# An antibody Fv against a NifU C-terminal domain

A tyrosine on a helix is the landmark of this site on the NIF system FeS cluster assembly NifU C-terminal domain-containing protein. Nearby lie a second helix and loops rich in small residues.

Target sequence: MLSPQEVNKSLDDIRPYIEADGGYLEFVEIDYNLDENIRMYYGVREKEEAAVVKVRLHGACSTCVMSAQTLKMGIERHLTTHFPEIVGVIQVE

Starting Fv: VH: QVQLVQSGSEVKKPGASVKVSCKASGYTSTKYIDSWVRQAPGQGLEWMGWIIESLGVSKYGNNLQGRVTVTTDTSTATAYMEVRSLTSDDTAVYYCARLDVDEGEQYRLVWGQGTLVTVSS VL: DVVMTQSPLSLPVTLGQPASISCRSSQSLVDPKVDGTVNWFQQRPGQSPRRLIYKNSNRASGVPDRFSGSGSGTTFTLKISRVEAEDVGIYYCMQTFDLTRTFGQGTKVEIK

The predicted pose of the binder on its target:
């Protein structure tokens, strides 16, 4: 299982892009307890170990959902590329 | 330090497209955000878009109506900005800018020298 | 889009005197986790823009300490403590709170 330290170290590679102009990326948790809807959405097979990473975005127009979605997609691409067991990123409120 | 050198001025007819290049040199940083800004004669600055190539994300100004595309060629350290369906309102000096976001770089922002694009009817 | 409104648009100044430029945003730019999202730029005649201030109040490298930025919420200020001849040009604020960056209209500073 991945540690928060491993995930945060990987996120540190992208934090400068978010934080340079006054944004902030908060790591919340790694969630291995995926419900059936999430497992179906990401195509996770039965008994396959999979996780989502929960994050919170600040300052990059936290009130402008479409702008935050652009950054969330970039974070998701980054983490899923580096950690095969991470299937997605969820932005939490 | 990073230097950005842009392609030369261009004269275009309405309806054509233009592609302006921006070549980075003299730099070792691997993390940066590229932006494009234009300035019509006698007018203020207008932000056009940014790209974070390493994350595969970009955002363009809403007023550009999807006519602008920014791409990069990492093998030549060159970014390209294309404006399609030109009108006389697109006559401007176009600037590229690179924000260095590496730790220890203090978020240095470097500008290209500008490229005049003239759209004459 | 976040609208940034500068005042004044024209600012004649006397050498050696202070100058102040204001920028007002159409919405609050405050987030408790974020240090600031307003930049200030200088464009001297015939030159590319140059960043003076980032994250509301941080002076960019190589910028003289006579330049300072302040503000929060909806009102932001660039101050020049003692104007020099080389400070002639147009000054712009820009917000980075939204991913669709926006500039103010510009303030032309000139020596009277």
């Amino acid at each position: 299982m991945l540690s928060p330290q491993e995930v945060n170290k990987s996120l540190d590679d992208i934090r400068p892009y978010i934080e340079a102009d006054g944004g902030y990326l908060e790591f919340v948790e790694i969630d291995y307890n995926l419900d059936e809807n999430i497992r179906m959405y990401y195509g996770v097979r039965e008994k396959e170990e999979a996780a989502v990473v929960k994050v919170r975005l600040h300052g990059a127009c936290s009130t402008c959902v479409m702008s935050a979605q652009t950054l969330k997609m970039g974070i998701e691409r980054h983490l899923t590329t580096h950690f095969p067991e991470i299937v997605g990123v969820i932005q939490v409120e | 330090q990073v230097q950005l050198v842009q392609s030369g001025s261009e004269v275009k007819k309405p309806g054509a497209s233009v592609k302006v290049s921006c070549k980075a040199s003299g730099y070792t940083s691997t993390k940066y955000i590229d932006s494009w800004v234009r300035q019509a004669p006698g007018q203020g600055l207008e932000w056009m878009g940014w790209i974070i190539e390493s994350l595969g994300v970009s955002k363009y100004g809403n007023n550009l109506q999807g006519r602008v595309t920014v791409t990069t060629d990492t093998s030549t350290a060159t970014a390209y900005m294309e404006v399609r369906s030109l009108t006389s309102d697109d006559t401007a000096v176009y600037y590229c800018a690179r924000l260095d976001v590496d730790e220890g770089e203090q978020y240095r922002l470097v500008w290209g020298q500008g490229t005049l694009v003239t759209v004459s009817s | 889009d976040v609208v940034m409104t500068q005042s004044p648009l024209s600012l004649p100044v006397t050498l050696g005197q202070p100058a102040s430029i204001s920028c007002r945003s159409s919405q609050s730019l405050v987030d408790p986790k974020v240090d600031g999202t307003v930049n200030w730029f200088q464009q001297r005649p015939g030159q590319s823009p140059r960043r003076l201030i980032y994250k509301n109040s941080n002076r960019a490298s190589g910028v003289p300490d006579r330049f300072s930025g302040s503000g929060s919420g909806t009102t932001f200020t660039l101050k020049i403590s003692r104007v020099e001849a080389e400070d002639v040009g147009i000054y712009y604020c820009m917000q980075t709170f939204d991913l669709t960056r926006t500039f103010g209209q510009g303030t032309k500073v000139e020596i009277k």

Numbering runs sequentially along each chain, and binder residues are marked VH or VL. At the outset, VH gathers around the tyrosine, target Y17, while VL covers target D21, G22 and the stretch from H58 to C61. Every structure and binding effect here is computed rather than measured. Each mutant is made from the template, the best design so far.

## 1. VH V101I + VL G36P

VH V101 rests against target P16, Y17 and A20, while VL G36 grazes target D21 and G22. The mutant is predicted to be a poorer binder than the template. Its placement is uncertain, but isoleucine may crowd the helix, or proline may distort CDR-L1.

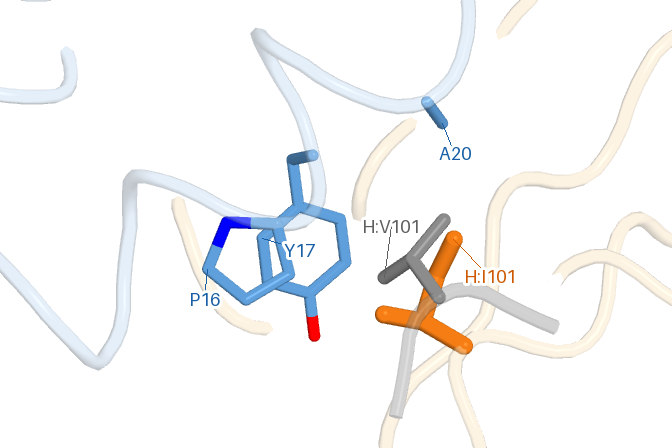
VH V101I is shown with the old side chain gray, the new one orange and target P16, Y17 and A20 blue. Only one of the repeated predictions is pictured each time, with dashes for its possible hydrogen bonds; some don't hold up in repeat predictions, and the text doesn't count them.

## 2. VH Y107T + VL D31S

VH Y107 touches target A20. VL D31 lies against target H58 and G59, hydrogen-bonding to the latter's backbone. Given these substitutions, the Fv is expected to bind worse. No reliable complex emerges; the shorter side chains may fall short of their partners.

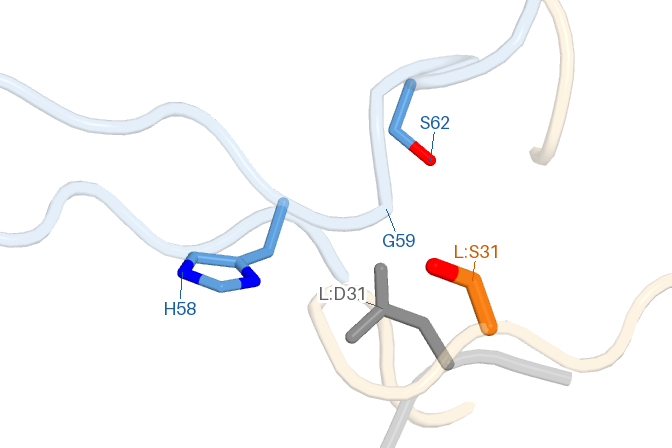
VL D31S is laid onto the template's pose beside target H58, G59 and S62.

## 3. VH V101D + VH Y107F + VL D31Y + VL D98V

VH V101 and Y107 share target A20, VL D31 meets target H58 and G59, and VL D98 touches target C61 and hydrogen-bonds to S67. For predicted binding, the combination is harmful. The new contacts are unresolved, though burying a charge at VH 101 is one plausible cost.

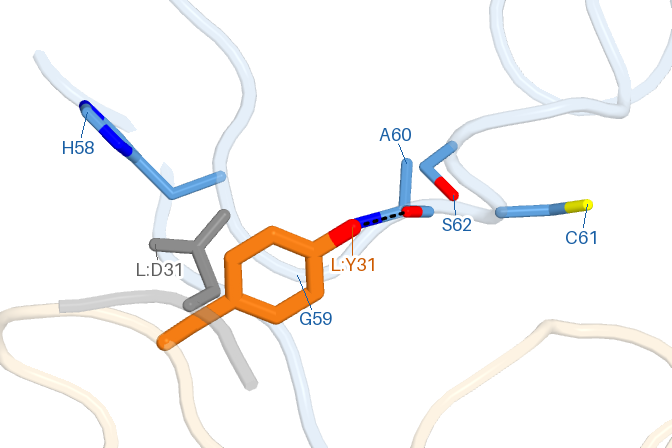
VL D31Y appears with the target stretch from H58 to S62.

## 4. VH Y107S + VL D31Q

These substitutions replace the ring against target A20 and the carboxylate bonded to target G59. The prediction is a poorer binder, with no dependable geometry. Glutamine can still form hydrogen bonds, but may not suit the space that aspartate fills.

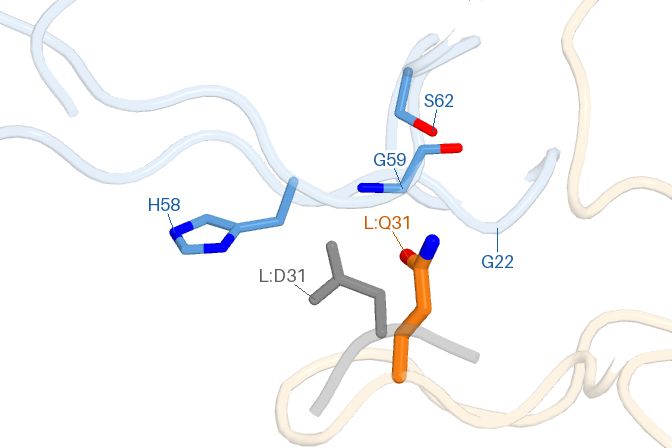
VL D31Q appears with target G22, H58, G59 and S62.

## 5. VH G56A + VH Y107F

The VH G56 backbone hydrogen-bonds to target R77, and VH Y107 leans on target A20. With a methyl added and a hydroxyl removed, the Fv is predicted to bind worse. It cannot be placed with confidence, and either glycine's flexibility or the hydroxyl could matter.

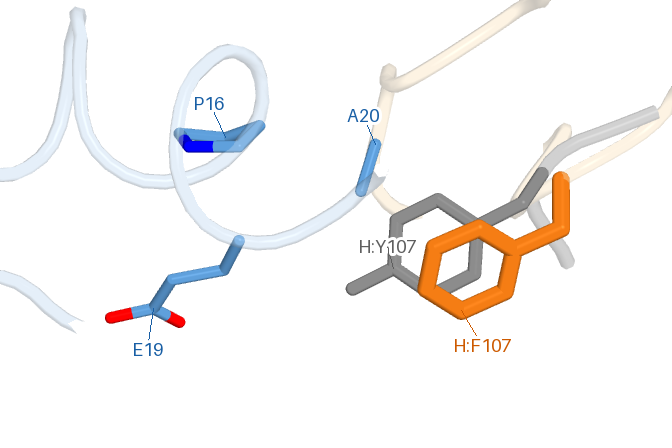
VH Y107F is shown near target P16, E19 and A20.

## 6. VH S54A + VH L99D + VL K33Y + VL D98H

VH S54 hydrogen-bonds to target Y17, and VH L99 skims target A20 and D21. VL K33 lies along target Y24 and H58, and VL D98 meets target C61 and S67. The computed effect on binding is harmful, so the starting design remains the template. The structure is uncertain, but the new aspartate might repel target D21.

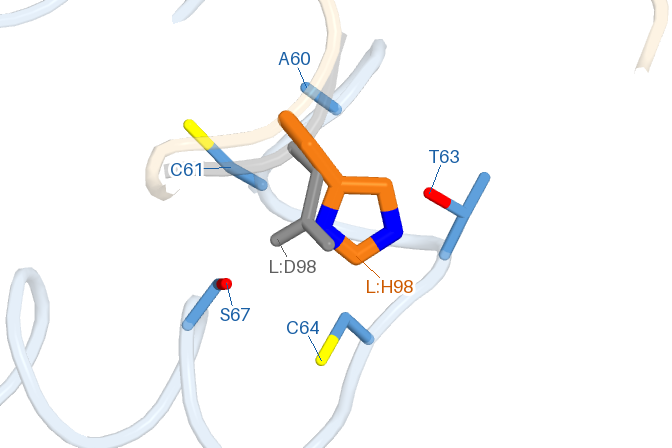
VL D98H is shown near target C61, T63, C64 and S67.

## 7. VH D102S + VL F97W

VH D102 has no lasting target contact. VL F97 touches target G59 and C61, with a backbone hydrogen bond to the latter. This mutant is predicted to be a better binder and becomes the template.

VL W97 keeps only the G59 contact, VL V34 loses target G23, and VH S102 stays free. These contacts do not explain the gain, though removing a negative charge near an acidic target may help.

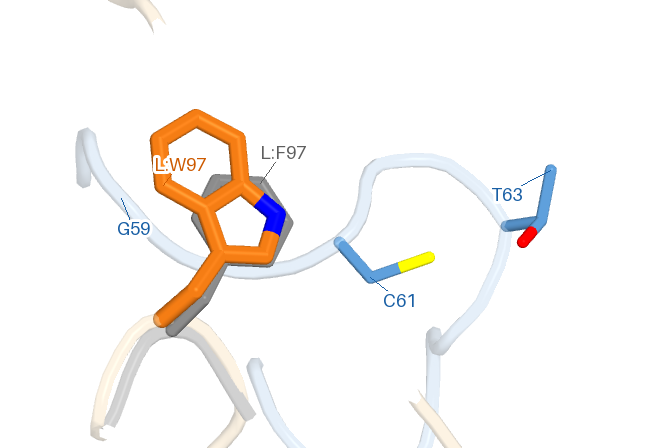
VL F97W appears with target G59, C61 and T63.

## 8. VH Y32F + VH S54A

VH Y32 brushes target Y17, to which VH S54 hydrogen-bonds. Without these hydroxyls, the Fv is expected to bind better, and both substitutions are kept.

VH A54 now packs against the tyrosine, VH F32 still only brushes it, and VH L55 reaches target G74. The ring may prefer nonpolar surroundings. VH S54A also occurs in mutant 6, so either its companions there mask a benefit or VH Y32F contributes here.

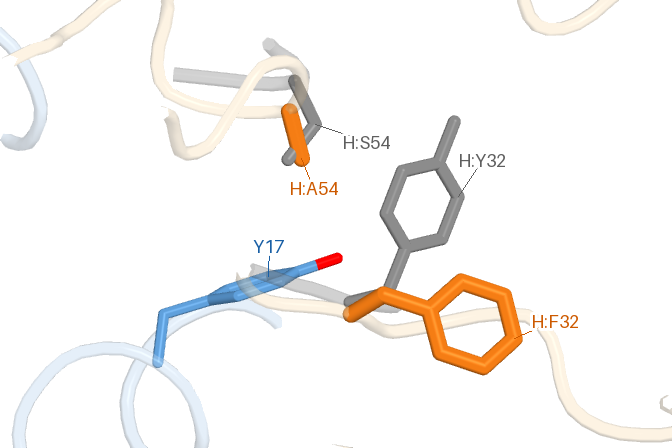
VH S54A and VH Y32F are shown with target Y17.

## 9. VL K33E + VL L99Y

VL K33 contacts target Y24 and H58, while VL L99 sits against target S67, T70 and L71. For predicted binding, the pair is very harmful.

VL E33 loses target Y24, and VL Y99 trades target T70 for A60. VL D31 no longer packs against target H58, and VL D98 loses its bond to target S67. The bulkier ring may displace CDR-L3, while another acid may unsettle CDR-L1.

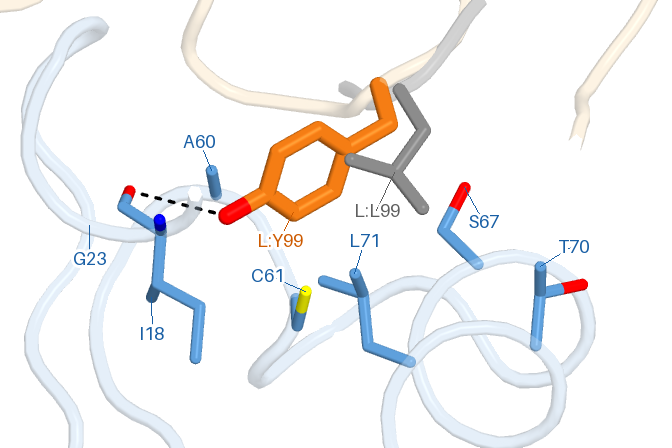
VL L99Y appears among target A60, C61, S67, T70 and L71.

## 10. VH A54S + VH K59I + VL G36A + VL T96I

VH A54 touches target Y17, and VH K59 skims target M66, S67 and T70. VL G36 grazes target D21 and G22, and VL T96 hydrogen-bonds to the D21 backbone. The prediction is a far poorer binder.

VH S54 regains its bond to target Y17, and VH I59 meets target S67. VL I96 touches target G22 but lacks the D21 bond, while VL A36 and T37 lose touch with that loop. The VL D98 bond to target S67 and the VL L99 contact with target T70 also go. Losing threonine's hydroxyl plausibly unseats VL, though no substitution is isolated.

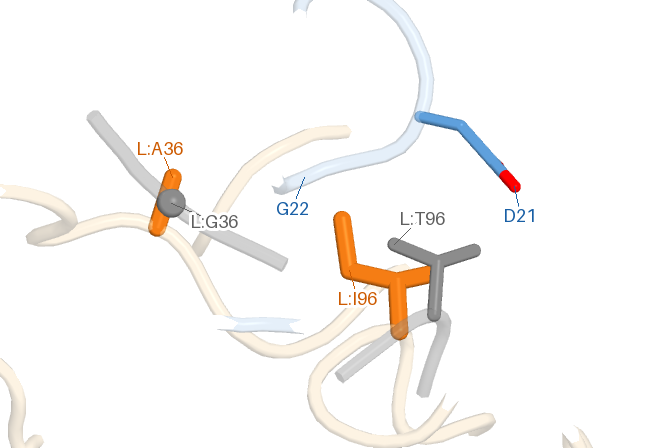
VL T96I and VL G36A are shown with target D21 and G22.

## 11. VH I52A + VH V101I + VH Y107V + VL L99E

VH I52 and V101 contact target Y17, VH Y107 touches target A20, and VL L99 lies on the helix bearing target L71. So changed, the Fv is expected to bind much worse. No trustworthy arrangement emerges; reshaping so much nonpolar surface may spoil the fit to both helices.

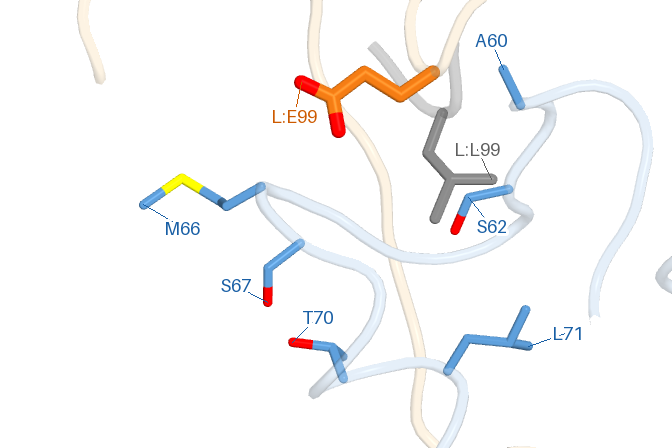
VL L99E appears with target A60, S67, T70 and L71.

## 12. VH F32W + VH V57S + VH S58T + VH E105S

VH F32 grazes target Y17. VH V57 packs against target T70, which VH S58 just reaches, and VH E105 has no steady partner. For predicted binding, the set is beneficial, and it becomes the template.

VH S57 hydrogen-bonds to the target T70 backbone, and the VH T58 backbone bonds to the same residue. VH W50 gains target T70 and L71, and VH K59 bonds to the target S67 backbone, while VL L99 gives up S67 and T70. VH W32 and S105 add no contacts. Closer polar pairing with this helix is a likely reason, although the lost negative charge may also count.

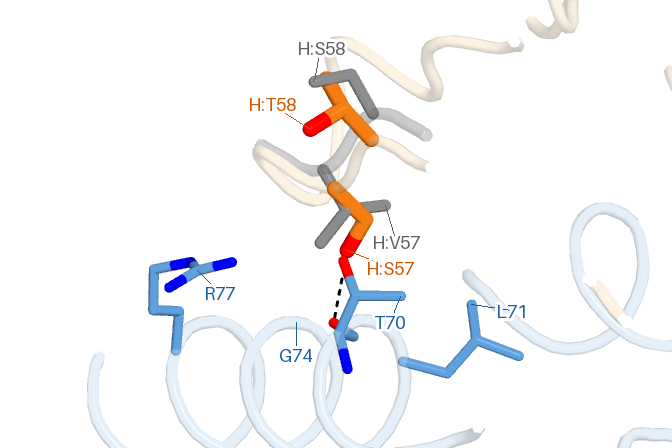
VH V57S and VH S58T appear with target T70, L71, G74 and R77.

## 13. VL D31L + VL L99V

In this template, VL D31 hydrogen-bonds to target H58, and VL L99 nestles among target A60, A68 and L71. The mutant is predicted to be a much poorer binder. Its contacts cannot be read reliably, but leucine cannot replace aspartate's hydrogen bond, and valine may fit its hollow less well.

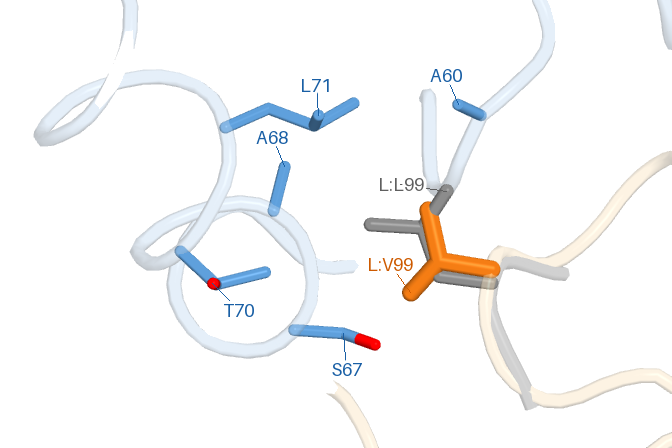
VL L99V is laid onto the template's pose near target A60, A68 and L71.

## 14. VH I52L + VL V34A

VH I52 presses on target Y17, and VL V34 spans target G22 and H58. Given this pair, the Fv is expected to bind far worse.

VH L52 keeps the tyrosine, but VL A34 retains only H58. VL D31 and D35 gain bonds to the backbones of target G59 and G22, respectively, while VH W50 loses target T70 and L71 and VH S57 loses its bond. The Fv may be shifting toward the loops at the helix's expense.

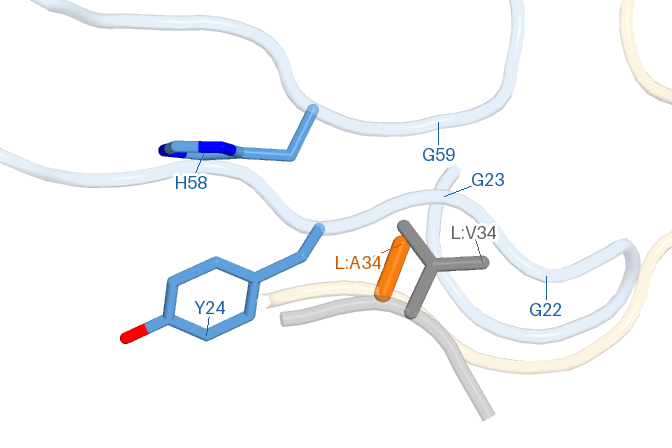
VL V34A is shown with target G22, Y24, H58 and G59.

## 15. VH V101I + VL Q27Y

VH V101 fits against target P16, Y17 and A20, whereas VL Q27 makes no persistent contact. The computed effect on binding is severely harmful, and the complex is poorly defined. As in mutants 1 and 11, crowding by isoleucine is a possibility, although it is never tested alone.

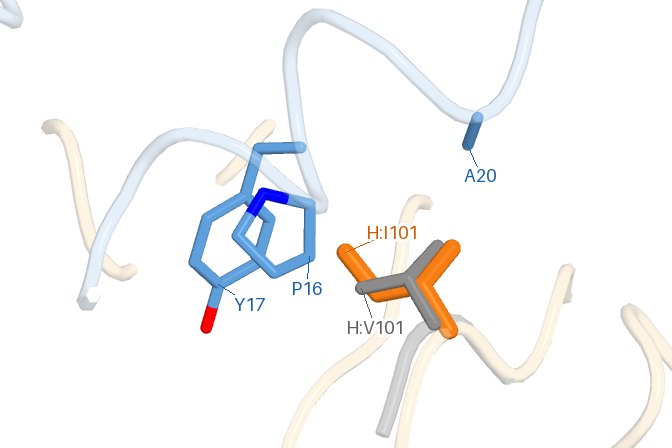
VH V101I appears beside target P16, Y17 and A20.

## 16. VH G56E + VL L99E

VH G56 bonds through its backbone to target R77, and VL L99 contacts target A60, A68 and L71. The prediction is a poorer binder than the template.

VH E56 keeps the backbone bond. VL E99 lies along the helix, bonding to the backbone of target T70 and L71. However, VH K59 loses its bond to target S67, and VL R101 stops packing against target D21. Burying a carboxylate probably costs more than the new bonds repay.

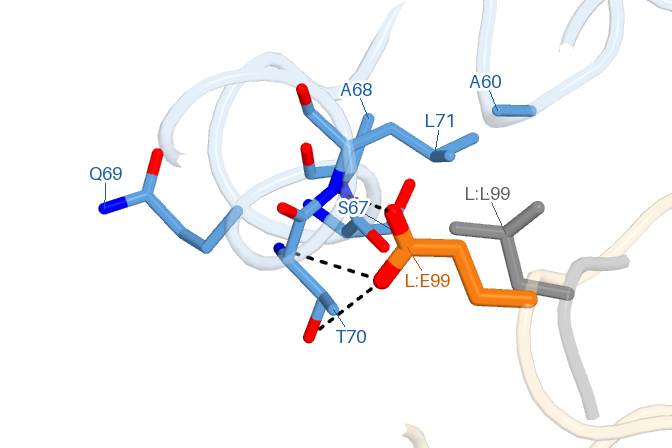
VL L99E is shown with target A60 and the stretch from S67 to L71.

## What the target wants

The best design is mutant 12, predicted to bind far better than the start, with a confidently modelled interface. It carries VH Y32W + S54A + V57S + S58T + D102S + E105S and VL F97W.

Final Fv: VH: QVQLVQSGSEVKKPGASVKVSCKASGYTSTKWIDSWVRQAPGQGLEWMGWIIEALGSTKYGNNLQGRVTVTTDTSTATAYMEVRSLTSDDTAVYYCARLDVSEGSQYRLVWGQGTLVTVSS VL: DVVMTQSPLSLPVTLGQPASISCRSSQSLVDPKVDGTVNWFQQRPGQSPRRLIYKNSNRASGVPDRFSGSGSGTTFTLKISRVEAEDVGIYYCMQTWDLTRTFGQGTKVEIK

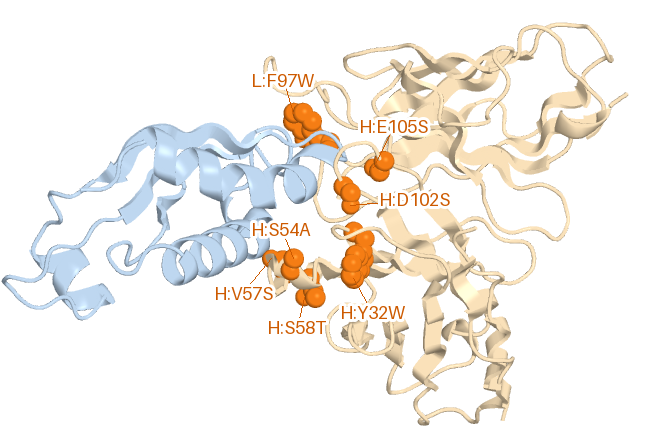
The final complex shows the target pale blue, the binder pale orange and the side chains that differ from the start as orange spheres.

The predictions favor a nonpolar collar around target Y17, formed by VH I33, I52, A54 and V101, with VH Y107 over target A20. Along the helix from target S67 to R77, they favor small hydroxyl residues at VH 57 and 58, a hydrogen bond from VH K59, backbone bonds from VH L55 and G56, and hydrophobic packing from VH W50 and VL L99.

At target D21, the favored partners are the VL T96 hydroxyl and a salt bridge from VL R101. Around target H58, they are aspartate at VL 31, lysine at VL 33 and valine at VL 34, with the VL W97 ring on neighboring target G59.

The predictions argue against acids at nonpolar contacts, and against assuming that similar residues are interchangeable at VH 52, 101 and 107 or VL 34 and 99. New hydrogen bonds need not help when established contacts are lost. Because every mutant combines substitutions, each of these preferences remains an inference.